# Fitting a minibinder to a PadR regulator

The surface this binder covers combines exposed helical side chains, small glycine and alanine residues, and a positively charged loop. It belongs to the target, a transcription regulator PadR N-terminal domain-containing protein. The binder is a helical minibinder of 84 residues.

Target: MEPIALTEAVFYILLSLDEPLHGYGIMQNAEALSDGRVRLAAGTLYGVLGTLVEKGWIEEVPASGGGRKREYRITVAGRSVVEAELARLRELLENGERVVEGWSR

Starting binder: SDELEFIELLKRLKAGDEAAIEEAKEVLKKLDNFVDIMLAVHYEQTGEPDPDLVNFLENFPHDEENFEKILRTYKEFFDARMRQ

Folding the sequences together gives this model.
Amino acid sequence: MEPIALTEAVFYILLSLDEPLHGYGIMQNAEALSDGRVRLAAGTLYGVLGTLVEKGWIEEVPASGGGRKREYRITVAGRSVVEAELARLRELLENGERVVEGWSR
Amino acid sequence: SDELEFIELLKRLKAGDEAAIEEAKEVLKKLDNFVDIMLAVHYEQTGEPDPDLVNFLENFPHDEENFEKILRTYKEFFDARMRQ
């Protein structure tokens, strides 16, 4: 099976969830990690969260405050997915820089 | 999903569609995370959580008889923000 690149939304949502966090906290973290560039719409967020739970890359955890709130955390499988994406991006960067460096001559 | 349905109803509510209130009340019966969703939609529009809205949503009773009050108060926070 060919590796499939993560969308930036998926990438930053997973990075945001090292500690348990609720929905708008994830939006805040993704924005902060991307210096304001990735601003998740609520519909995108909840659609992606549903998919990531279904894939087993994140899990729902009991919220400490209770009542009509839900928190999420990245799983071991989700961490592995992020690490694989980083390796893919590193390969792309290294190969691209090698070729592009020759363009300056 | 019930989350995406509720998000669309919140958009209709903010646009002044009164019918969205009754439809949203029915969806709220099925959601165990509607406070999170309401705050996410608020954050998307304003770029920051309104601490008064956070306090209201977290502390006001969430039983079914209060759903309409919750929805109308949420709209009031939106309307007040838009006047600025």
């Amino acid at each position: 099976m060919e590796p499939i690149a993560l969308t930036e939304a998926v990438f930053y949502i997973l990075l945001s969830l090292d500690e348990p966090l609720h929905g708008y906290g994830i939006m805040q973290n993704a924005e902060a990690l991307s210096d304001g560039r990735v601003r998740l719409a609520a519909g995108t967020l909840y659609g992606v969260l549903g998919t990531l739970v279904e894939k087993g890359w994140i899990e729902e955890v009991p919220a400490s405050g209770g009542g009509r709130k839900r928190e999420y955390r990245i799983t071991v499988a989700g961490r592995s997915v992020v690490e694989a994406e980083l390796a893919r991006l590193r390969e792309l960067l290294e190969n691209g820089e090698r070729v592009v460096e020759g363009w300056s001559r | 999903s019930d989350e995406l349905e509720f998000i669309e109803l919140l958009k209709r509510l903010k646009a002044g569609d009164e019918a969205a209130i009754e439809e949203a009340k029915e969806v709220l019966k099925k959601l165990d995370n509607f406070v999170d969703i309401m705050l996410a939609v608020h954050y998307e529009q304003t770029g920051e959580p309104d601490p008064d809205l956070v306090n209201f949503l977290e502390n006001f009773p969430h039983d079914e008889e209060n759903f309409e009050k919750i929805l109308r108060t949420y709209k009031e926070f939106f309307d007040a923000r838009m006047r600025q």

Every structure and outcome here is computed, and none is measured. Each mutant is built on the running best and compared with it.

## Helix 3 and the target's helical face

Briefly, what does N33D/Y43L/E65S do to binding? It is predicted to impair it severely. In the starting binder, loop residue N33 rests against target R70, while Y43 on helix 3 lies over target M27 and Q28 and hydrogen-bonds to target E31. E65, on helix 5, has no lasting contact. Leucine cannot make that hydrogen bond, but the mutant has no reliable modelled placement, so the cause stays open.

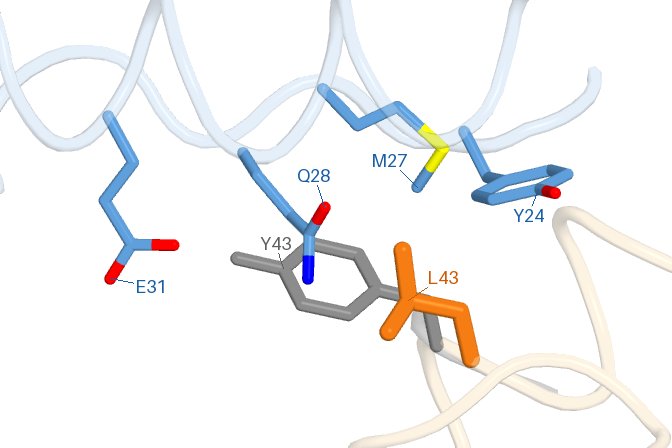
Binder Y43L near target Y24, M27, Q28 and E31, with the old side chain gray, the new one orange and target residues blue. Each close-up shows one of several predicted models, with close polar atoms joined by dashes; a bond that most other predictions lack is treated as absent in the text.

Does L4S/I37L/A40I give the target a stronger partner than the running best? No, a weaker one is predicted. On helix 1, serine gives up L4's contact with target G43. On helix 3, L37 still meets target Y46, and I40 reaches beyond alanine's partner, target Y24, to G23, M27, A42, L45 and Y46. Touching more is no guarantee of fit: isoleucine may crowd the site, or the lost leucine on helix 1 may matter more.

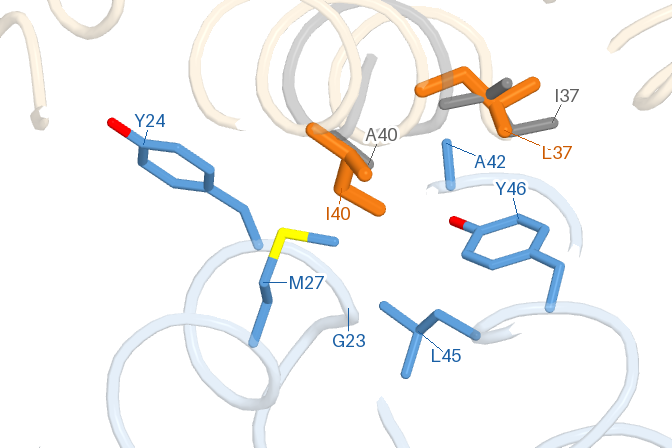
Binder A40I and I37L with target G23, Y24, M27, A42, L45 and Y46.

## The target's basic loop and its surroundings

Which way does affinity move with L31F/V35F/E58D? Downward, in the prediction. Binder loop residue 31 loses its backbone hydrogen bond to target R68. On helix 3, V35 pairs backbones with R68 and nestles against R68 and K69, whereas phenylalanine only grazes R68. On helix 4, the shorter D58 loses the salt bridge to target K69. Binder D32 and D36 also lose contacts with K69, suggesting a looser hold on the whole loop.

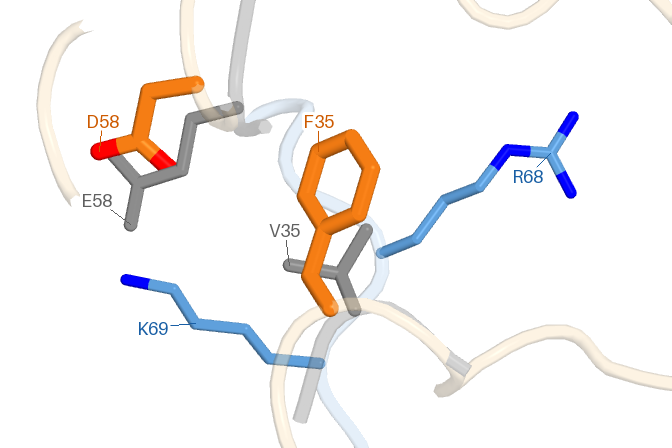
Binder V35F and E58D beside target R68 and K69.

Does D32Y/D36Q/V54Y raise binding? It doesn't; predicted binding falls sharply. Binder loop residue D32 pairs backbones with target K69 and forms a salt bridge with R70. D36, on helix 3, touches K69 and hydrogen-bonds to R70's backbone, while V54 on helix 4 just brushes target Y24. No dependable complex emerges, though removing two acids beside a basic loop is a plausible cause.

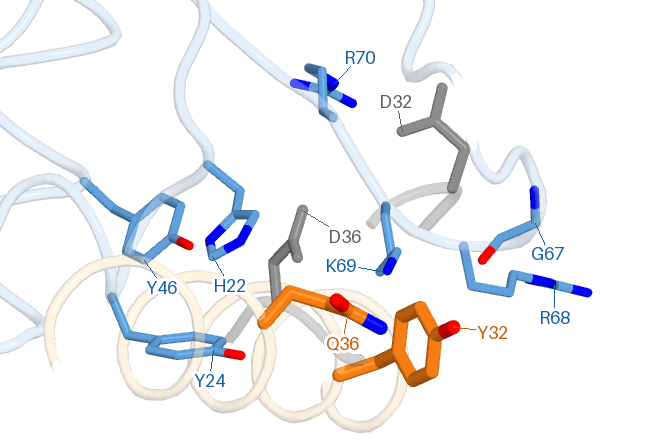
Binder D36Q and D32Y laid onto the earlier pose, near target H22, Y24, Y46 and G67 to R70.

Does E3I/E44K/F67Y compromise recognition of the target? Yes, heavily, according to the prediction. E3 on helix 1 leans on target Y46 and forms a salt bridge with R70. E44 on helix 3 touches target A41 and hydrogen-bonds to A42's backbone, and F67 on helix 5 skims target R68. The mutant's position is uncertain, but neither isoleucine nor lysine can replace a carboxylate as a hydrogen-bond acceptor.

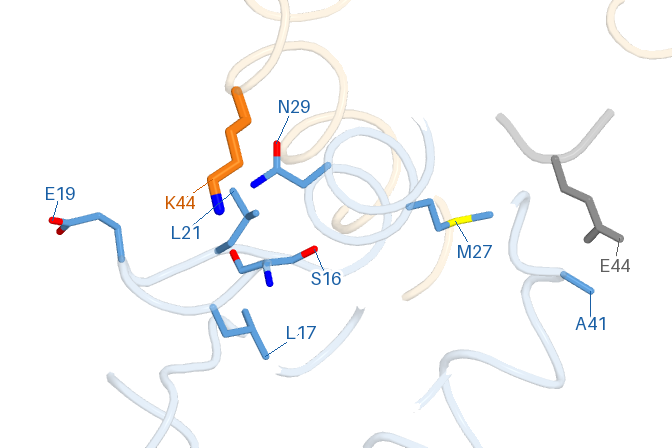
Binder E44K laid onto the earlier pose, with target residues including M27, N29 and A41.

Is D36E/L39M/E58N worth synthesizing for tighter binding? Likely yes, as it is predicted to bind better. Glutamate is one carbon longer than aspartate. Binder E36 keeps the old contacts with target K69 and R70, reaches H22, and adds hydrogen bonds to Y46 and the backbone of G23. Nearby on helix 3, M39 takes over leucine's contact with target Y24, and N58 trades the K69 salt bridge for a hydrogen bond. E36's reach is an appealing explanation, though the changes are not tested separately. This mutant becomes the running best.

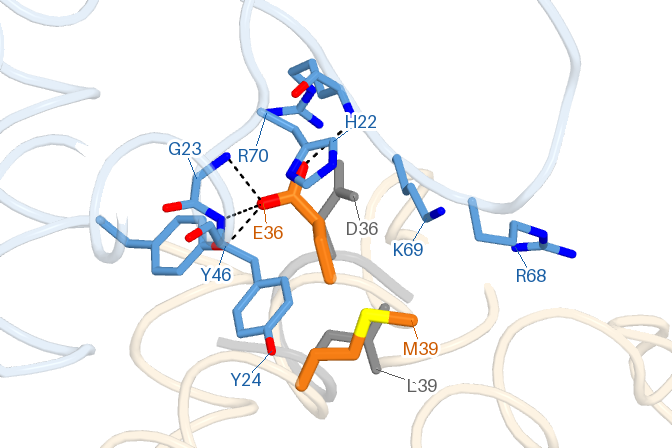
Binder D36E and L39M with target H22, G23, Y24, Y46, R68, K69 and R70.

In short, how does E36K/M39I/H62W affect binding? The prediction is a severe loss. Lysine puts a positive charge where binder E36 accepts hydrogen bonds beside target K69, so repulsion is a reasonable guess. Branched isoleucine also replaces flexible M39 against target Y24, and bulky tryptophan replaces binder loop residue H62, which contacts target G67 and R68. There is no trustworthy structure to separate these effects.

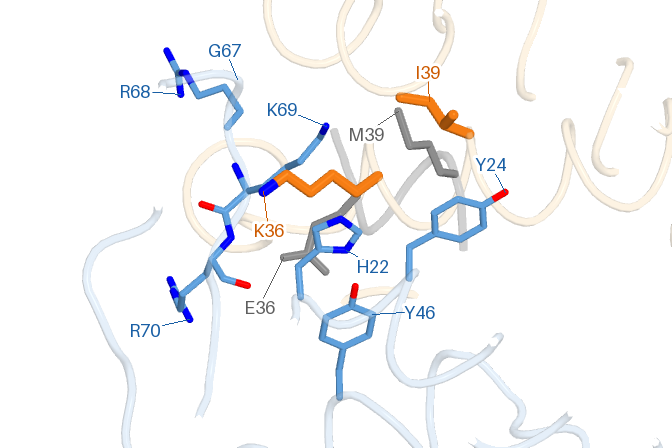
Binder E36K and M39I laid onto the earlier pose, near target H22, Y24, Y46 and G67 to R70.

Would L4M/F34N/H62Q make a stronger partner than the running best? No, a far weaker one is expected. Binder L4 covers target G43, F34 on helix 3 lies against target R68 and pairs with its backbone, and H62 hydrogen-bonds to R68 too. The mutant cannot be placed with confidence. Losing both rings beside that arginine may remove support for the target's loop.

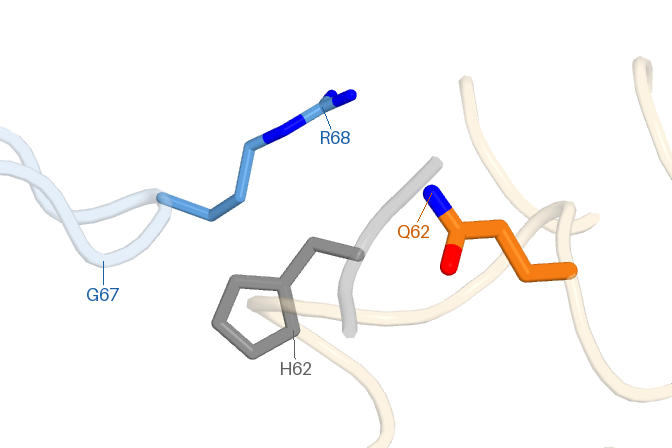
Binder H62Q laid onto the earlier pose, beside target G67 and R68.

Where does affinity go with F34Y/Y43L/E65A? Upward, by the prediction. Binder Y34 retains the ring and the backbone pairing at target R68. L43 gives up target Q28 and the hydrogen bond to E31 but stays against Y24 and M27, which suit a hydrophobic side chain. A65, like the glutamate, makes no lasting contact. Since contacts are lost rather than gained, they don't explain the improvement. Y43L also appeared in the first mutant, so its company evidently matters. These changes join the running best.

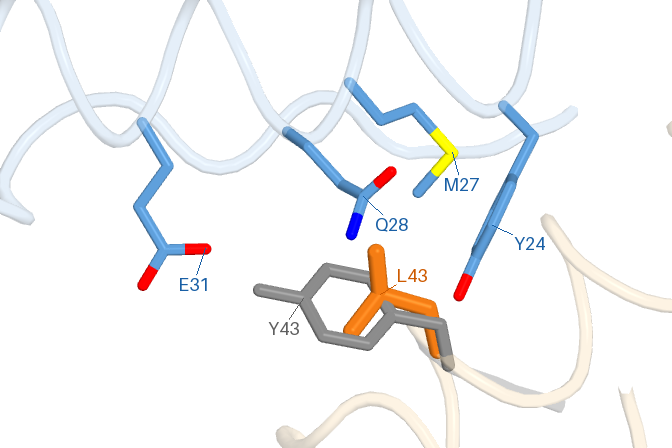
Binder Y43L with target Y24, M27, Q28 and E31.

## Around the edge of the interface

Does D50F/E68P/R83A strengthen binding? No, it lowers predicted binding drastically, leaving no reliable complex. Binder D50, in the loop after helix 3, and E68 and R83, on helix 5, have no persistent target contact. The harm may be to the binder's own fold, since proline tends to break helices.

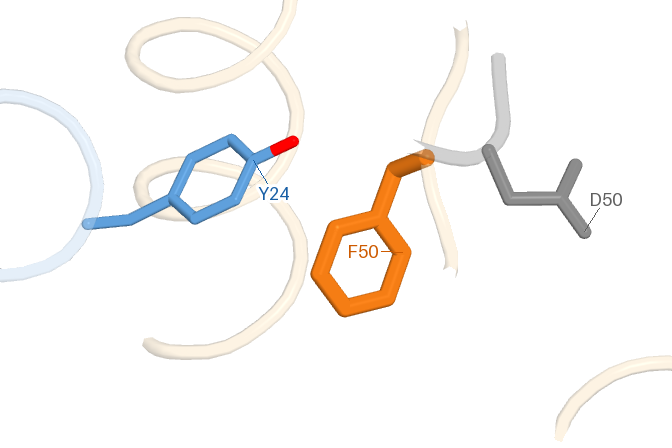
Binder D50F laid onto the earlier pose, with target Y24.

Is recognition compromised by K25A/D50F/F67R? Yes, the predicted loss is large, and the binder finds no convincing position. Binder K25 on helix 2, D50 and F67 all lack steady contact with the target, so contacts offer no explanation. If F67 helps pack the binder's helices, a charged arginine could unsettle them.

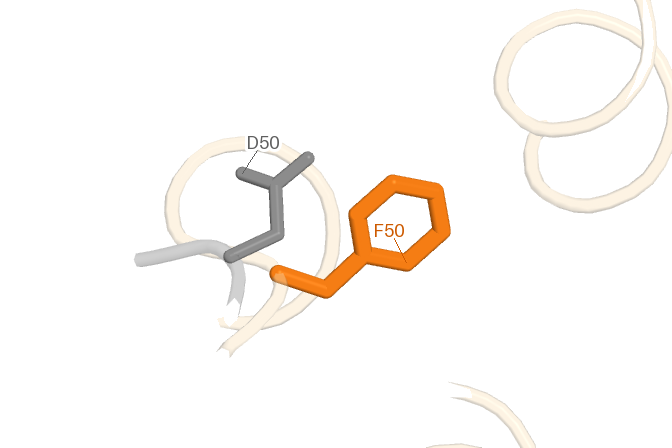
Binder D50F laid onto the earlier pose, with no target residue close enough to draw.

For tighter binding, is D50F/H62D/F67R worth making? No, it is expected to bind far worse. Binder H62 now only grazes target R68, and the other two positions make no lasting contact. An aspartate near that arginine sounds attractive, but in this company it yields no credible complex.

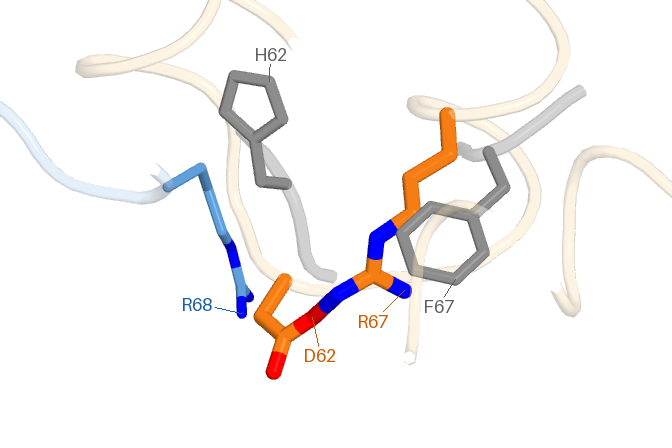
Binder H62D and F67R laid onto the earlier pose, near target R68.

And binding with E8A/D50F/F67R? It is predicted to suffer badly, again with no dependable placement. Binder E8, on helix 1, also has no stable target contact. D50F recurs in all four of these mutants, making it a suspect, perhaps because aspartate shapes its loop. It is never tested alone, however, and F67R accompanies it in three.

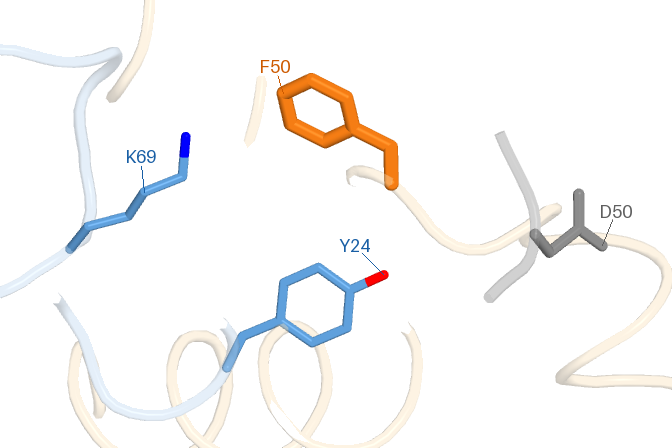
Binder D50F laid onto the earlier pose, with target Y24 and K69.

## Along helix 3 and its neighboring loops

Does N33D/L43F/H62F offer the target a stronger partner? No, a much weaker one in the prediction. Binder N33 touches target K69 and R70, L43 sits against target Y24 and M27, and H62 brushes R68. The mutant's placement is too uncertain to show new contacts. Both mutants carrying N33D fare very poorly, a hint that an extra acid beside the basic loop is not automatically helpful.

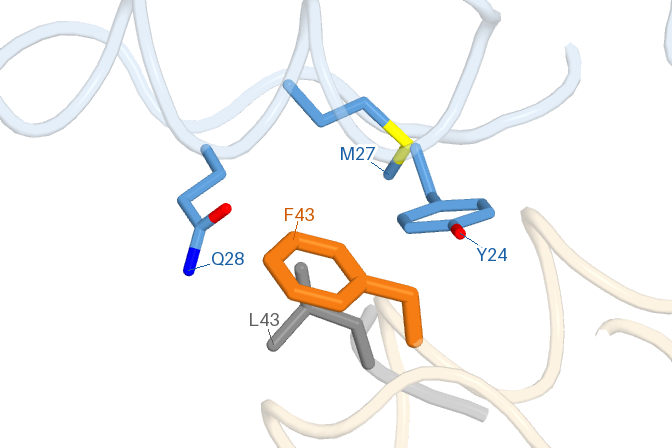
Binder L43F near target Y24, M27 and Q28.

In which direction does V35A/A40F/L43V move affinity? Steeply downward, as modelled. Binder A35 loses the backbone pairing with target R68, and V43 keeps target Y24 but not M27. Where A40 made only glancing contact, F40 presses on target Y24, M27, A42, L45 and Y46. Meanwhile, binder Y34 loses its backbone bond to R68, and E36 no longer nestles against Y46 and K69. The large ring may wedge helix 3 out of position, though the two smaller replacements could also contribute.

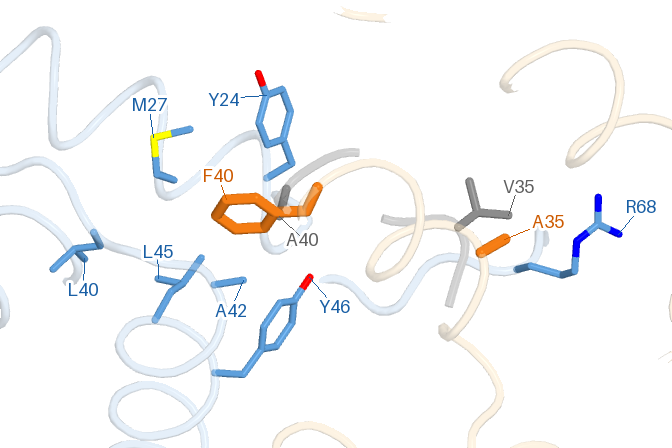
Binder A40F and V35A with target Y24, M27, L40, A42, L45, Y46 and R68.

Does E36D/M39L/L43Y raise binding? It doesn't; predicted binding drops. These changes restore the starting residues on helix 3. Binder Y43 regains target Q28 and the hydrogen bond to E31, and L39 still meets target Y24. But D36 keeps only target K69, losing H22 and the hydrogen bonds to G23, Y46 and R70. This fits the idea that glutamate's length matters, without isolating it.

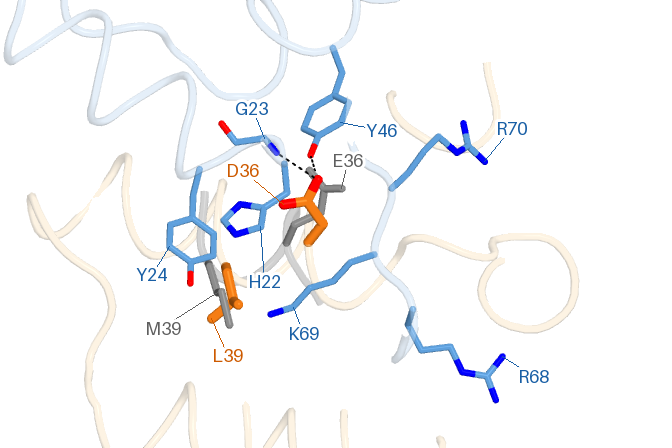
Binder E36D and M39L with target H22, G23, Y24, Y46, R68, K69 and R70.

## What this target wants

The best design overall carries F34Y/D36E/L39M/Y43L/E58N/E65A. It is predicted to bind better than the start, with a confidently modelled interface.

Final binder: SDELEFIELLKRLKAGDEAAIEEAKEVLKKLDNYVEIMMAVHLEQTGEPDPDLVNFLNNFPHDEANFEKILRTYKEFFDARMRQ

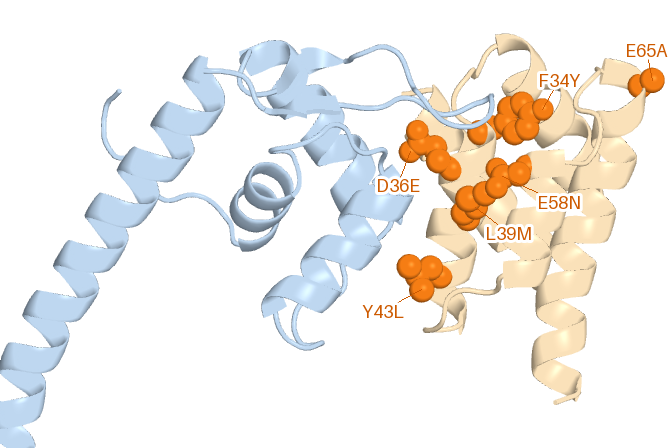
The whole final complex, with the target pale blue, the binder pale orange and side chains that differ from the start as orange spheres.

The predictions favor a binder that holds the target's R68–R70 loop through backbone pairing at D32, Y34 and V35, with an aromatic ring at 34 and salt bridges from E3 and D32 to R70. Glutamate at binder position 36 links that loop to target G23 and Y46, while neutral N58 suffices beside K69.

On the helical face, they favor hydrophobic side chains: binder M39, L43 and V54 around target Y24, with L43 also on M27; I7 and I37 on Y46; and L4 over G43. Binder E44 supplies an acceptor for the backbone of target A42.

Because changes always come in groups, the warnings are tentative. The predictions favor keeping binder position 40 small and valine at 35, and avoiding lysine at 36 or 44, aspartate at 33, and replacements for H62. They also argue against D50F, F67R and a proline in helix 5, even though those positions make no steady contact with the target.